The target is a rubrerythrin diiron-binding domain-containing protein from Spirochaetota.

Target sequence: MDELMQALKNAMKSEIDSVTIYSEAALRAESDVAQFFASRAEEEKRHYNWLLSYYKELLGGQMPTINLAAEIQASQHKSPIFSQDFLTRVASDRHVSAAVSSAVLLELNATQHYQKMADLAEEPHLKAFFRSLSEWEMRHYEELLKIQEDSRHYWFEEQNFEPF

Starting minibinder: SDEEEDEELDKLSNEEKEELLEFLESILFALIFVLEDNRDYMRKKLKEVKDGKVSMKDAKKELMDNIKLQMEIITESFKTKKKGQRTKAKL

The predicted pose of the binder on its target:
């Protein structure tokens, strides 16, 4: 119980860190890149508030009965397709590119943390909730890795094959 | 004098200055986040009061308890991170 409560606090702080990175990237970015990061910041705010709601139930000495796993499954979305204009905008701004790199590390750590929380949880609904969050953050991690790789590949090919 | 304060700041390495700024920004953002989150929470509670689901007295108490709890969580998080705040990637 105390280990789970501490893990919940750590997860809530990690979600705030994710909101910070995505919000700052959204402020610096333009057009579709700004919209992408703003949407991600809103997603992480929802994760924070789901964790906070659960934390409050546990503080009250009550076994959580909220089933958020179904809500997370219902809100899962397809990975977006990133245009060349999107990738060029990411590659051309070092602060945006650095934000992507920071977010990659945060999402990987979040994925692993939620998996650990799923292992700690004994209640099936809670275990499913943390597994769903782990899978959600893994998708974010994979999307960011692809943005990062494709941005570098596109920039590298533009320099080698065609003038701007 | 103000010159003595400026001189002490000038003795910090560029990396130490960047670490301090990142720490301060992390604290400020976390505080702003909690305030904005509670503004959204307050808007939700006002709707519940209007709909008759919660009394105004209970809504006020719930709002203040939520702010207090979130401040405790954030404060404890910074106390347990003795290595400093989470560093943003510069690359």
């Amino acid at each position: 119980m105390d280990e789970l409560m501490q893990a919940l606090k750590n997860a809530m702080k990690s979600e705030i860190d994710s909101v910070t990175i995505y919000s700052e990237a959204a402020l610096r970015a333009e057009s579709d890149v700004a919209q992408f990061f703003a949407s991600r910041a809103e997603e992480e705010k929802r994760h924070y508030n789901w964790l906070l709601s659960y934390y409050k139930e546990l503080l009250g000495g009550q076994m959580p009965t909220i089933n958020l796993a179904a809500e997370i499954q219902a809100s899962q979305h397809k990975s977006p397709i990133f245009s060349q204009d999107f990738l060029t905008r990411v590659a051309s701004d070092r602060h945006v590119s650095a934000a992507v790199s920071s977010a990659v590390l945060l999402e990987l750590n979040a994925t692993q943390h939620y998996q650990k929380m799923a292992d700690l949880a004994e209640e099936p609904h809670l275990k499913a909730f943390f597994r769903s969050l782990s899978e959600w953050e893994m998708r974010h991690y994979e999307e960011l890795l692809k943005i990062q790789e494709d941005s570098r590949h596109y920039w590298f090919e533009e320099q080698n094959f065609e003038p701007f | 004098s103000d010159e003595e304060e400026d001189e002490e700041l000038d003795k910090l390495s560029n990396e130490e200055k960047e670490e301090l700024l990142e720490f301060l920004e992390s604290i400020l953002f976390a505080l702003i986040f909690v305030l904005e989150d509670n503004r959204d929470y307050m808007r939700k509670k006002l709707k519940e009061v209007k709909d008759g689901k919660v009394s105004m007295k209970d809504a006020k108490k719930e709002l203040m308890d939520n702010i207090k709890l979130q401040m405790e969580i954030i404060t404890e998080s910074f106390k347990t991170k003795k290595k400093g705040q989470r560093t943003k990637a510069k690359l």

Every structure and binding change here is a computed prediction, not a measurement.

We begin with Asp37→Asn and Ser77→Phe in the binder, and the result is a predicted gain. On helix 2, Asn37 keeps the aspartate's hydrogen bond to target Asn49. On helix 3, Ser77 only grazes target Lys13, whereas phenylalanine lies against Lys13, Ile16 and Asp17. That added burial plausibly helps, though the replacements come together and the binder also shifts. This mutant becomes the parent.

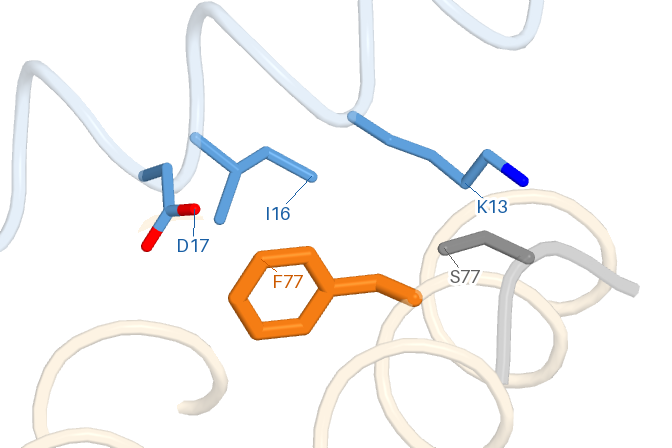
Binder Ser77→Phe, with the old side chain gray, the new one orange, and target Lys13, Ile16 and Asp17 blue. Dashes in these pictures mark polar contacts in a single prediction; some don't hold up in repeat predictions, and the text doesn't count them.

Next come Glu25→Gln and Glu72→Lys, and predicted affinity is far lower. The parent's glutamates form salt bridges with target Arg28 and Lys9, respectively, and neither new residue finds a lasting partner. The binder moves, and its Phe29 loses much of its packing. Removing acids that face basic residues is a likely cost. We keep the parent.

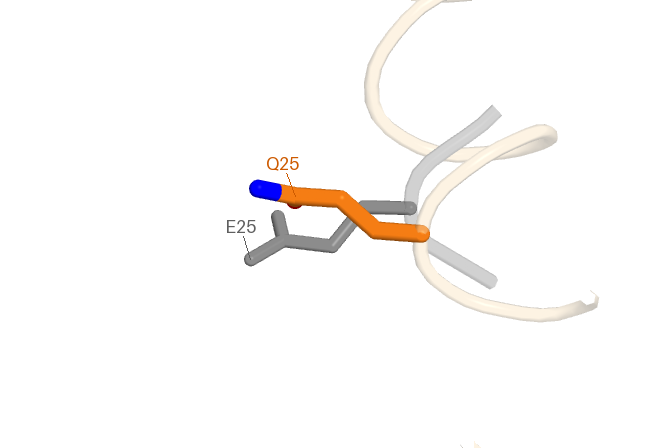
Binder Glu25→Gln, with the old binder overlaid on the new pose and no target residue near enough to draw.

Asn66→Ser with Leu69→Val, both on helix 3, is predicted to be neutral. Serine preserves the hydrogen bond to target Lys56. The shorter valine no longer reaches that lysine but still meets target Leu52 and Tyr55. This patch seems to tolerate smaller side chains, but neither replacement is carried forward.

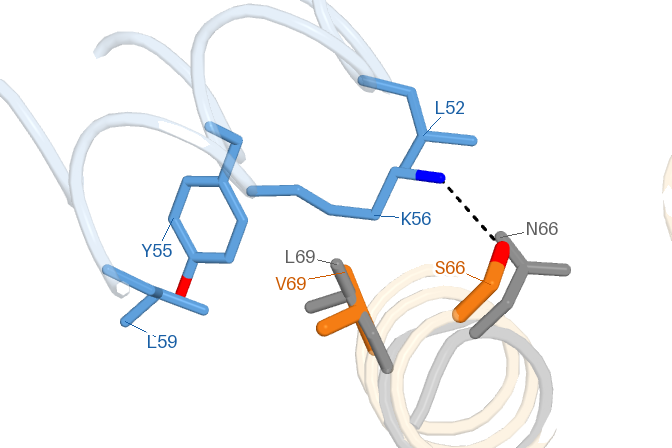
Binder Leu69→Val and Asn66→Ser beside target Leu52, Tyr55, Lys56 and Leu59.

With Phe33→Ser and Gln70→Glu, the mutant comes out far behind in the prediction. In the parent, Phe33 rests on target Ile16, Val19, Lys45 and Tyr48, while binder Gln70 hydrogen-bonds to that tyrosine. The mutant cannot be placed reliably, so we can only infer that removing the ring, putting a charge by this largely nonpolar patch, or both, undermines the interface.

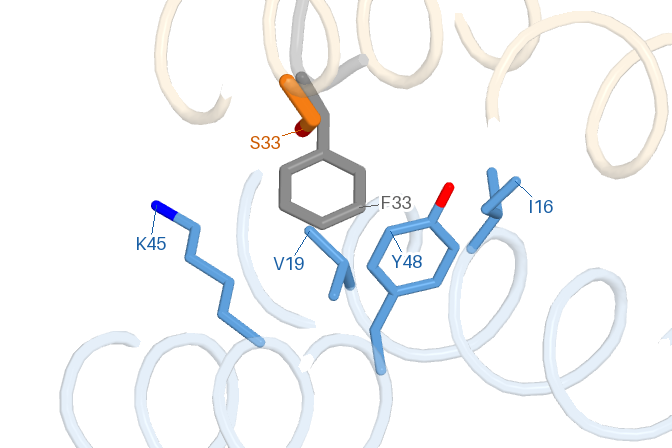
Binder Phe33→Ser, overlaid on the parent's pose, with target Ile16, Val19, Lys45 and Tyr48.

Now take Phe33→Trp and Ile74→Ser, which give a predicted loss. Tryptophan retains target Ile16, Val19 and Tyr48 but lets go of Lys45, and serine scarcely reaches Ile16, where the isoleucine sits snugly. The binder also shifts, breaking its Glu25 salt bridge to target Arg28. The larger ring may fit less well, though we cannot separate its effect from the serine's.

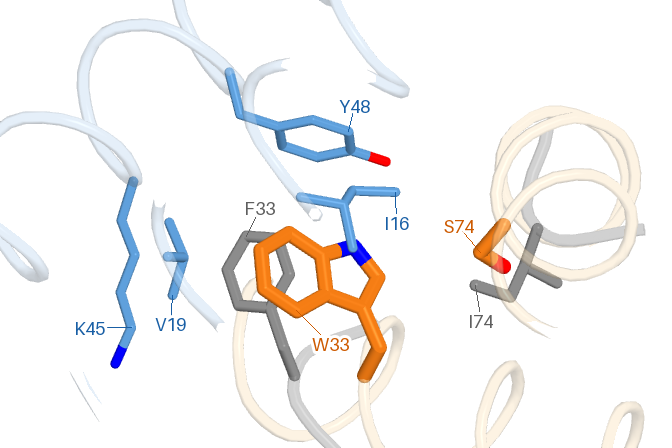
Binder Phe33→Trp and Ile74→Ser near target Ile16, Val19, Lys45 and Tyr48.

Phe29→Leu and Val34→Ile, both on helix 2, are together predicted to be beneficial. Leucine keeps the ring's contacts with target Thr20, Ser23 and Glu24, giving up Leu27. Binder Val34 only brushes target Ile16, while isoleucine, a carbon larger, settles against Ile16 and Tyr48. Better filling of this hydrophobic patch is a reasonable explanation. Both replacements pass into the new parent.

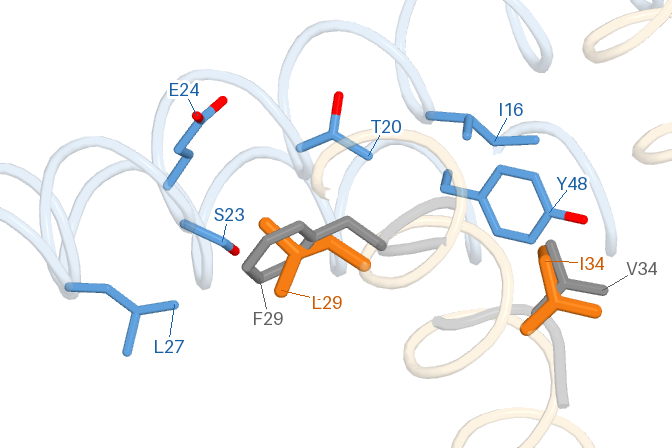
Binder Phe29→Leu and Val34→Ile with target Ile16, Thr20, Ser23, Glu24, Leu27 and Tyr48.

For Ala30→Ile with Glu76→Met, predicted affinity is lower. Isoleucine presses on target Ile16 and Val19, where alanine makes little contact, but binder Phe33 loses Ile16 and binder Leu29 loses target Thr20. Methionine lies along target Lys9, Asn10 and Lys13, without the glutamate's salt bridges to those lysines. The new packing may not repay displaced neighbors and lost charge pairing.

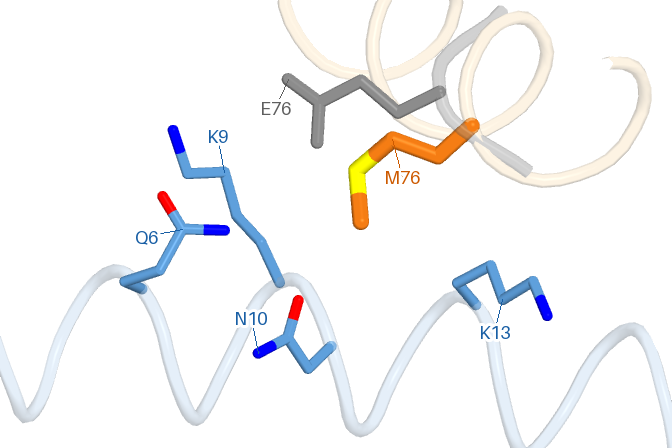
Binder Glu76→Met beside target Gln6, Lys9, Asn10 and Lys13.

Combining Glu18→Gly and Gln70→Leu brings a large predicted loss. Binder position 18 has no persistent contact before or after, although glycine can destabilize a helix. At position 70, leucine forfeits the hydrogen bond to target Tyr48 and the packing against Tyr48 and Leu52. Binder Ile34 loses that tyrosine too, suggesting that the glutamine's polar tip helps seat the region.

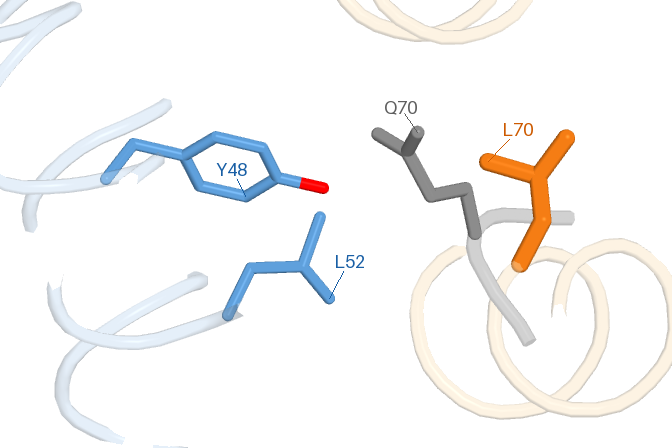
Binder Gln70→Leu with target Tyr48 and Leu52.

The mutant carrying Glu25→Trp, Asn37→Leu, Phe77→Lys and Lys81→His falls far behind in the prediction. The parent uses Asn37 to bond with target Asn49, Phe77 to cover target Lys13, Ile16 and Asp17, and Lys81 to pair with that aspartate. Its Glu25 sits near the like-charged target Glu24. No trustworthy arrangement emerges for the mutant, so several disruptions are plausible and none can be singled out.

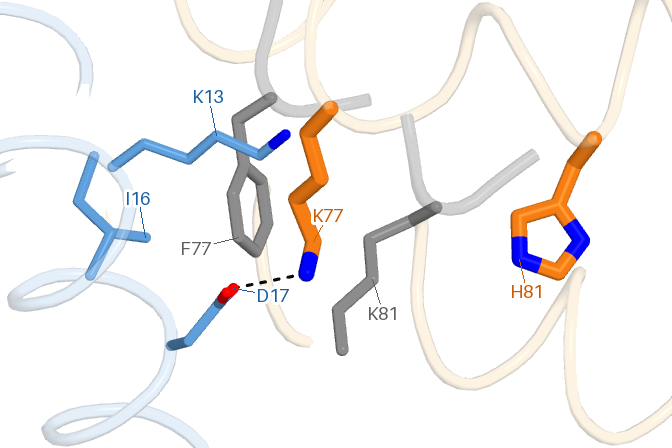
Binder Phe77→Lys and Lys81→His with target Lys13, Ile16 and Asp17.

Glu25→Pro plus Phe77→Ala is predicted to be strongly deleterious. Proline removes the like-charge encounter with target Glu24, but it lacks the backbone hydrogen that a regular helix uses. Alanine still touches target Lys13 while giving up the ring's reach to Ile16 and Asp17, and the binder repositions. A strained helix 2 and a less covered patch could both contribute.

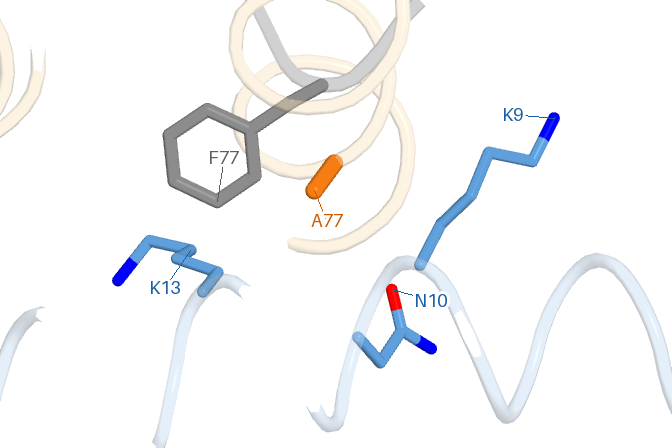
Binder Phe77→Ala, with the old binder overlaid on the new pose, near target Lys9, Asn10 and Lys13.

When Asn37→Ser accompanies Gln70→Ile, predicted affinity drops sharply. Serine maintains the hydrogen bond to target Asn49 and adds contact with Tyr48. Isoleucine, like leucine earlier, holds none of the glutamine's contacts with target Tyr48 and Leu52. Suspicion therefore falls on binder position 70, although neither mutant changes it alone.

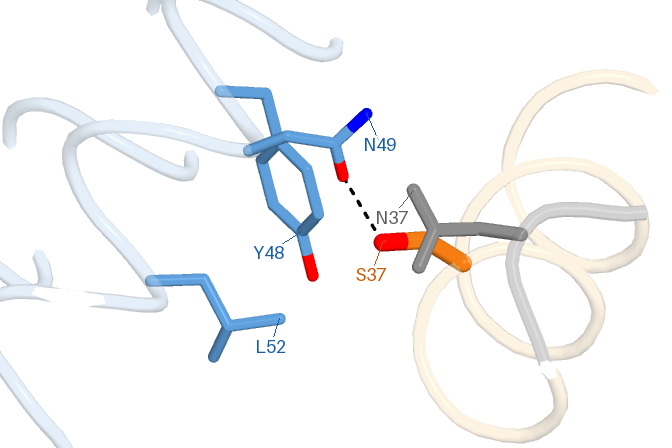
Binder Asn37→Ser beside target Tyr48, Asn49 and Leu52.

Back on helix 2, Leu29→Asn and Phe33→Leu come out behind in the prediction. Asparagine keeps target Thr20 but loses Ser23 and Glu24. Binder Leu33 meets the same residues as the phenylalanine, with a smaller surface, and binder Ile34 and Ile74 both come away from target Ile16. Thinner hydrophobic packing may outweigh a new salt bridge between binder Glu36 and target Lys45.

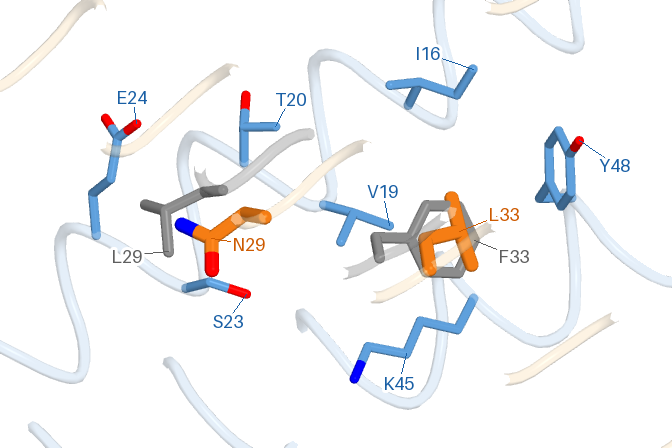
Binder Phe33→Leu and Leu29→Asn with target Ile16, Val19, Thr20, Ser23, Glu24, Lys45 and Tyr48.

Now consider Glu8→Ile, Leu69→Ile, Gln70→Asn and Ile74→Phe, for which predicted affinity is higher. Binder Ile69 holds the leucine's contacts with target Leu52, Tyr55 and Lys56 and extends to Leu59. Binder Asn70 packs less than glutamine, but its amide still hydrogen-bonds to target Tyr48. Position 8, on binder helix 1, has no stable contact either way, and Phe74 gives up the isoleucine's contact with target Ile16. Broader packing at 69 with the hydrogen bond intact may explain the result, but no replacement is isolated. All four enter the parent.

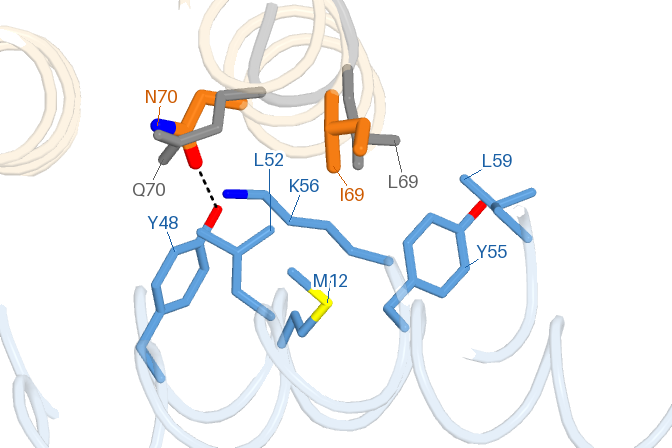
Binder Leu69→Ile and Gln70→Asn with target Met12, Tyr48, Leu52, Tyr55, Lys56 and Leu59.

Glu36→Arg, Asn37→Glu, Glu72→Ile and Glu76→Arg together produce a large predicted loss. In the parent, Glu36 pairs with target Lys45, Asn37 bonds to target Asn49, and Glu72 and Glu76 share target Lys9. The mutant has no dependable placement to inspect. Still, arginines would be expected to repel those lysines, and isoleucine cannot supply a salt bridge.

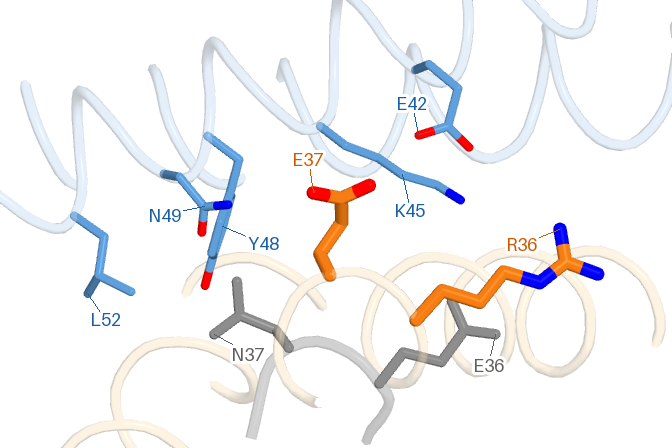
Binder Asn37→Glu and Glu36→Arg, overlaid on the parent's pose, with target Glu42, Lys45, Tyr48, Asn49 and Leu52.

With Ser26→Lys and Phe33→Lys, predicted affinity is much lower. Binder position 26 remains peripheral, skimming target Thr20 and now Asp17. Binder Lys33 keeps only target Val19, abandoning Ile16, Lys45 and Tyr48. A flexible, positive side chain is probably a poor substitute for a ring on this surface, especially beside the target's own lysine.

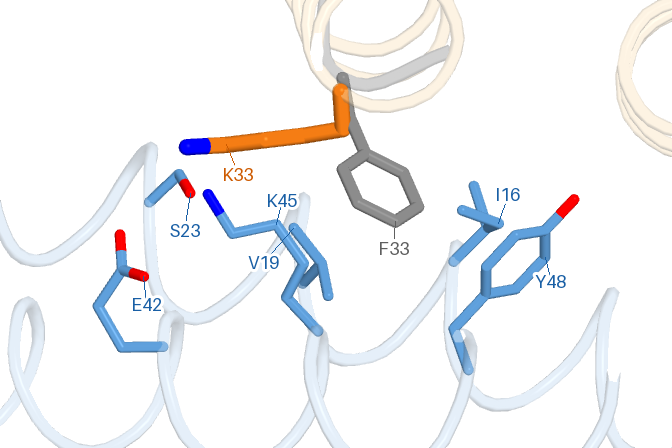
Binder Phe33→Lys with target Ile16, Val19, Ser23, Glu42, Lys45 and Tyr48.

The combination of Glu25→Arg, Glu36→Tyr, Asn37→Ile and Ile69→Tyr is predicted to be highly deleterious. It replaces the parent's partner for target Glu24 and removes the groups that bond with target Lys45 and Asn49. Tyrosine might also crowd the place where isoleucine fits among target Leu52, Tyr55, Lys56 and Leu59. These remain guesses, because the mutant's position is uncertain.

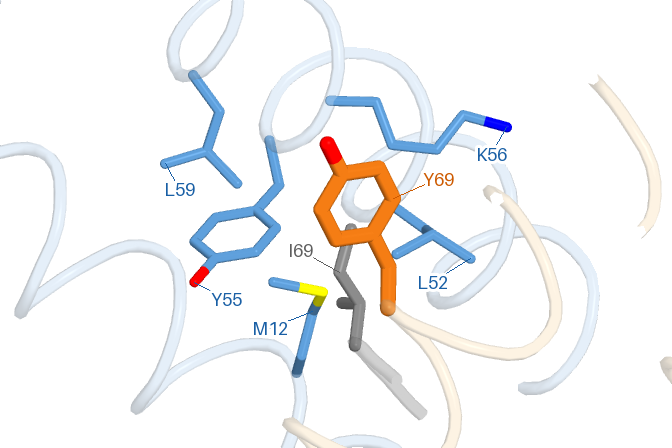
Binder Ile69→Tyr with target Met12, Leu52, Tyr55, Lys56 and Leu59.

Pairing Tyr41→Gln with Glu72→Pro leaves the mutant far behind in the prediction. Binder position 41 exchanges a faint contact with target Lys56 for faint ones with Asn49 and Leu52. Proline removes the salt bridge to target Lys9 and may distort helix 3, where binder Asn66 also stops packing against target Lys56. The proline seems the likelier cause, and the parent stands.

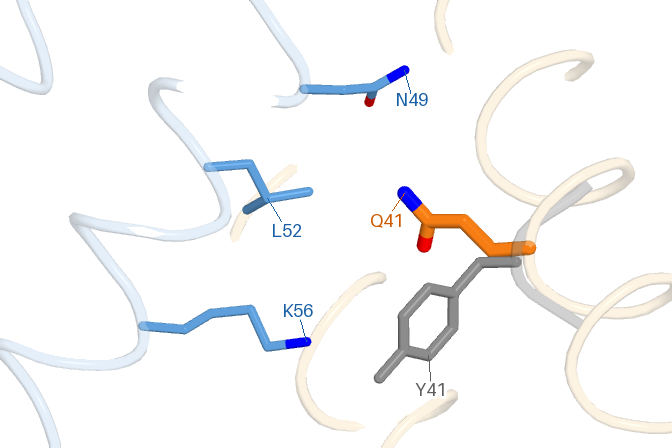
Binder Tyr41→Gln near target Asn49, Leu52 and Lys56.

The best design overall thus carries Glu8→Ile, Phe29→Leu, Val34→Ile, Asp37→Asn, Leu69→Ile, Gln70→Asn, Ile74→Phe and Ser77→Phe. Its interface is confidently modelled, and its predicted affinity is far higher than that of the starting binder.

Final sequence: SDEEEDEILDKLSNEEKEELLEFLESILLALIFILENNRDYMRKKLKEVKDGKVSMKDAKKELMDNIKINMEIFTEFFKTKKKGQRTKAKL

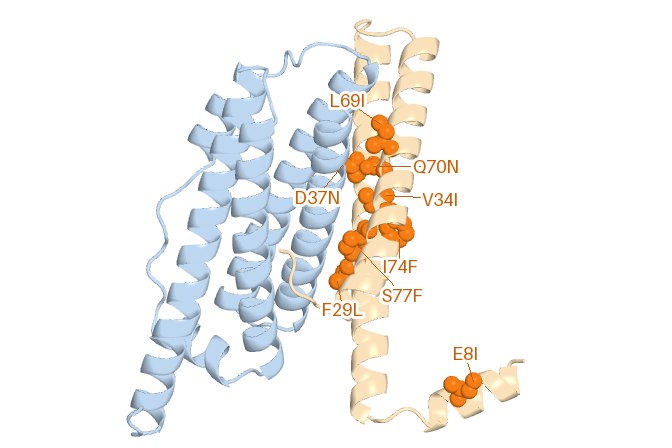
The final complex, with the target pale blue, the binder pale orange, and side chains that differ from the start as orange spheres.

So what does this target want? Bearing in mind that replacements always come in groups here, the predictions favor a hydrophobic face built from binder helices 2 and 3. Phe33 covers target Ile16, Val19, Lys45 and Tyr48, with binder Ile34 and Phe77 also closing around Ile16. Medium-sized aliphatic side chains extend that face: Leu29 on target Thr20 and Glu24, Ile69 on the target patch from Leu52 to Leu59, and Ile73 around target Met12.

They also favor specific polar partners: an amide at binder position 70 for target Tyr48, and neutral hydrogen-bonding side chains at 37 and 66 for target Asn49 and Lys56. Charges are best complementary, with binder Glu36 facing target Lys45, Glu72 and Glu76 facing target Lys9, Glu18 facing target Arg94, and Lys81 facing target Asp17.

The predictions disfavor mutants that replace the binder's phenylalanines at 33 or 77, put an aliphatic or acidic residue at 70, strip the acids facing the target's lysines, or introduce proline into the contacting helices.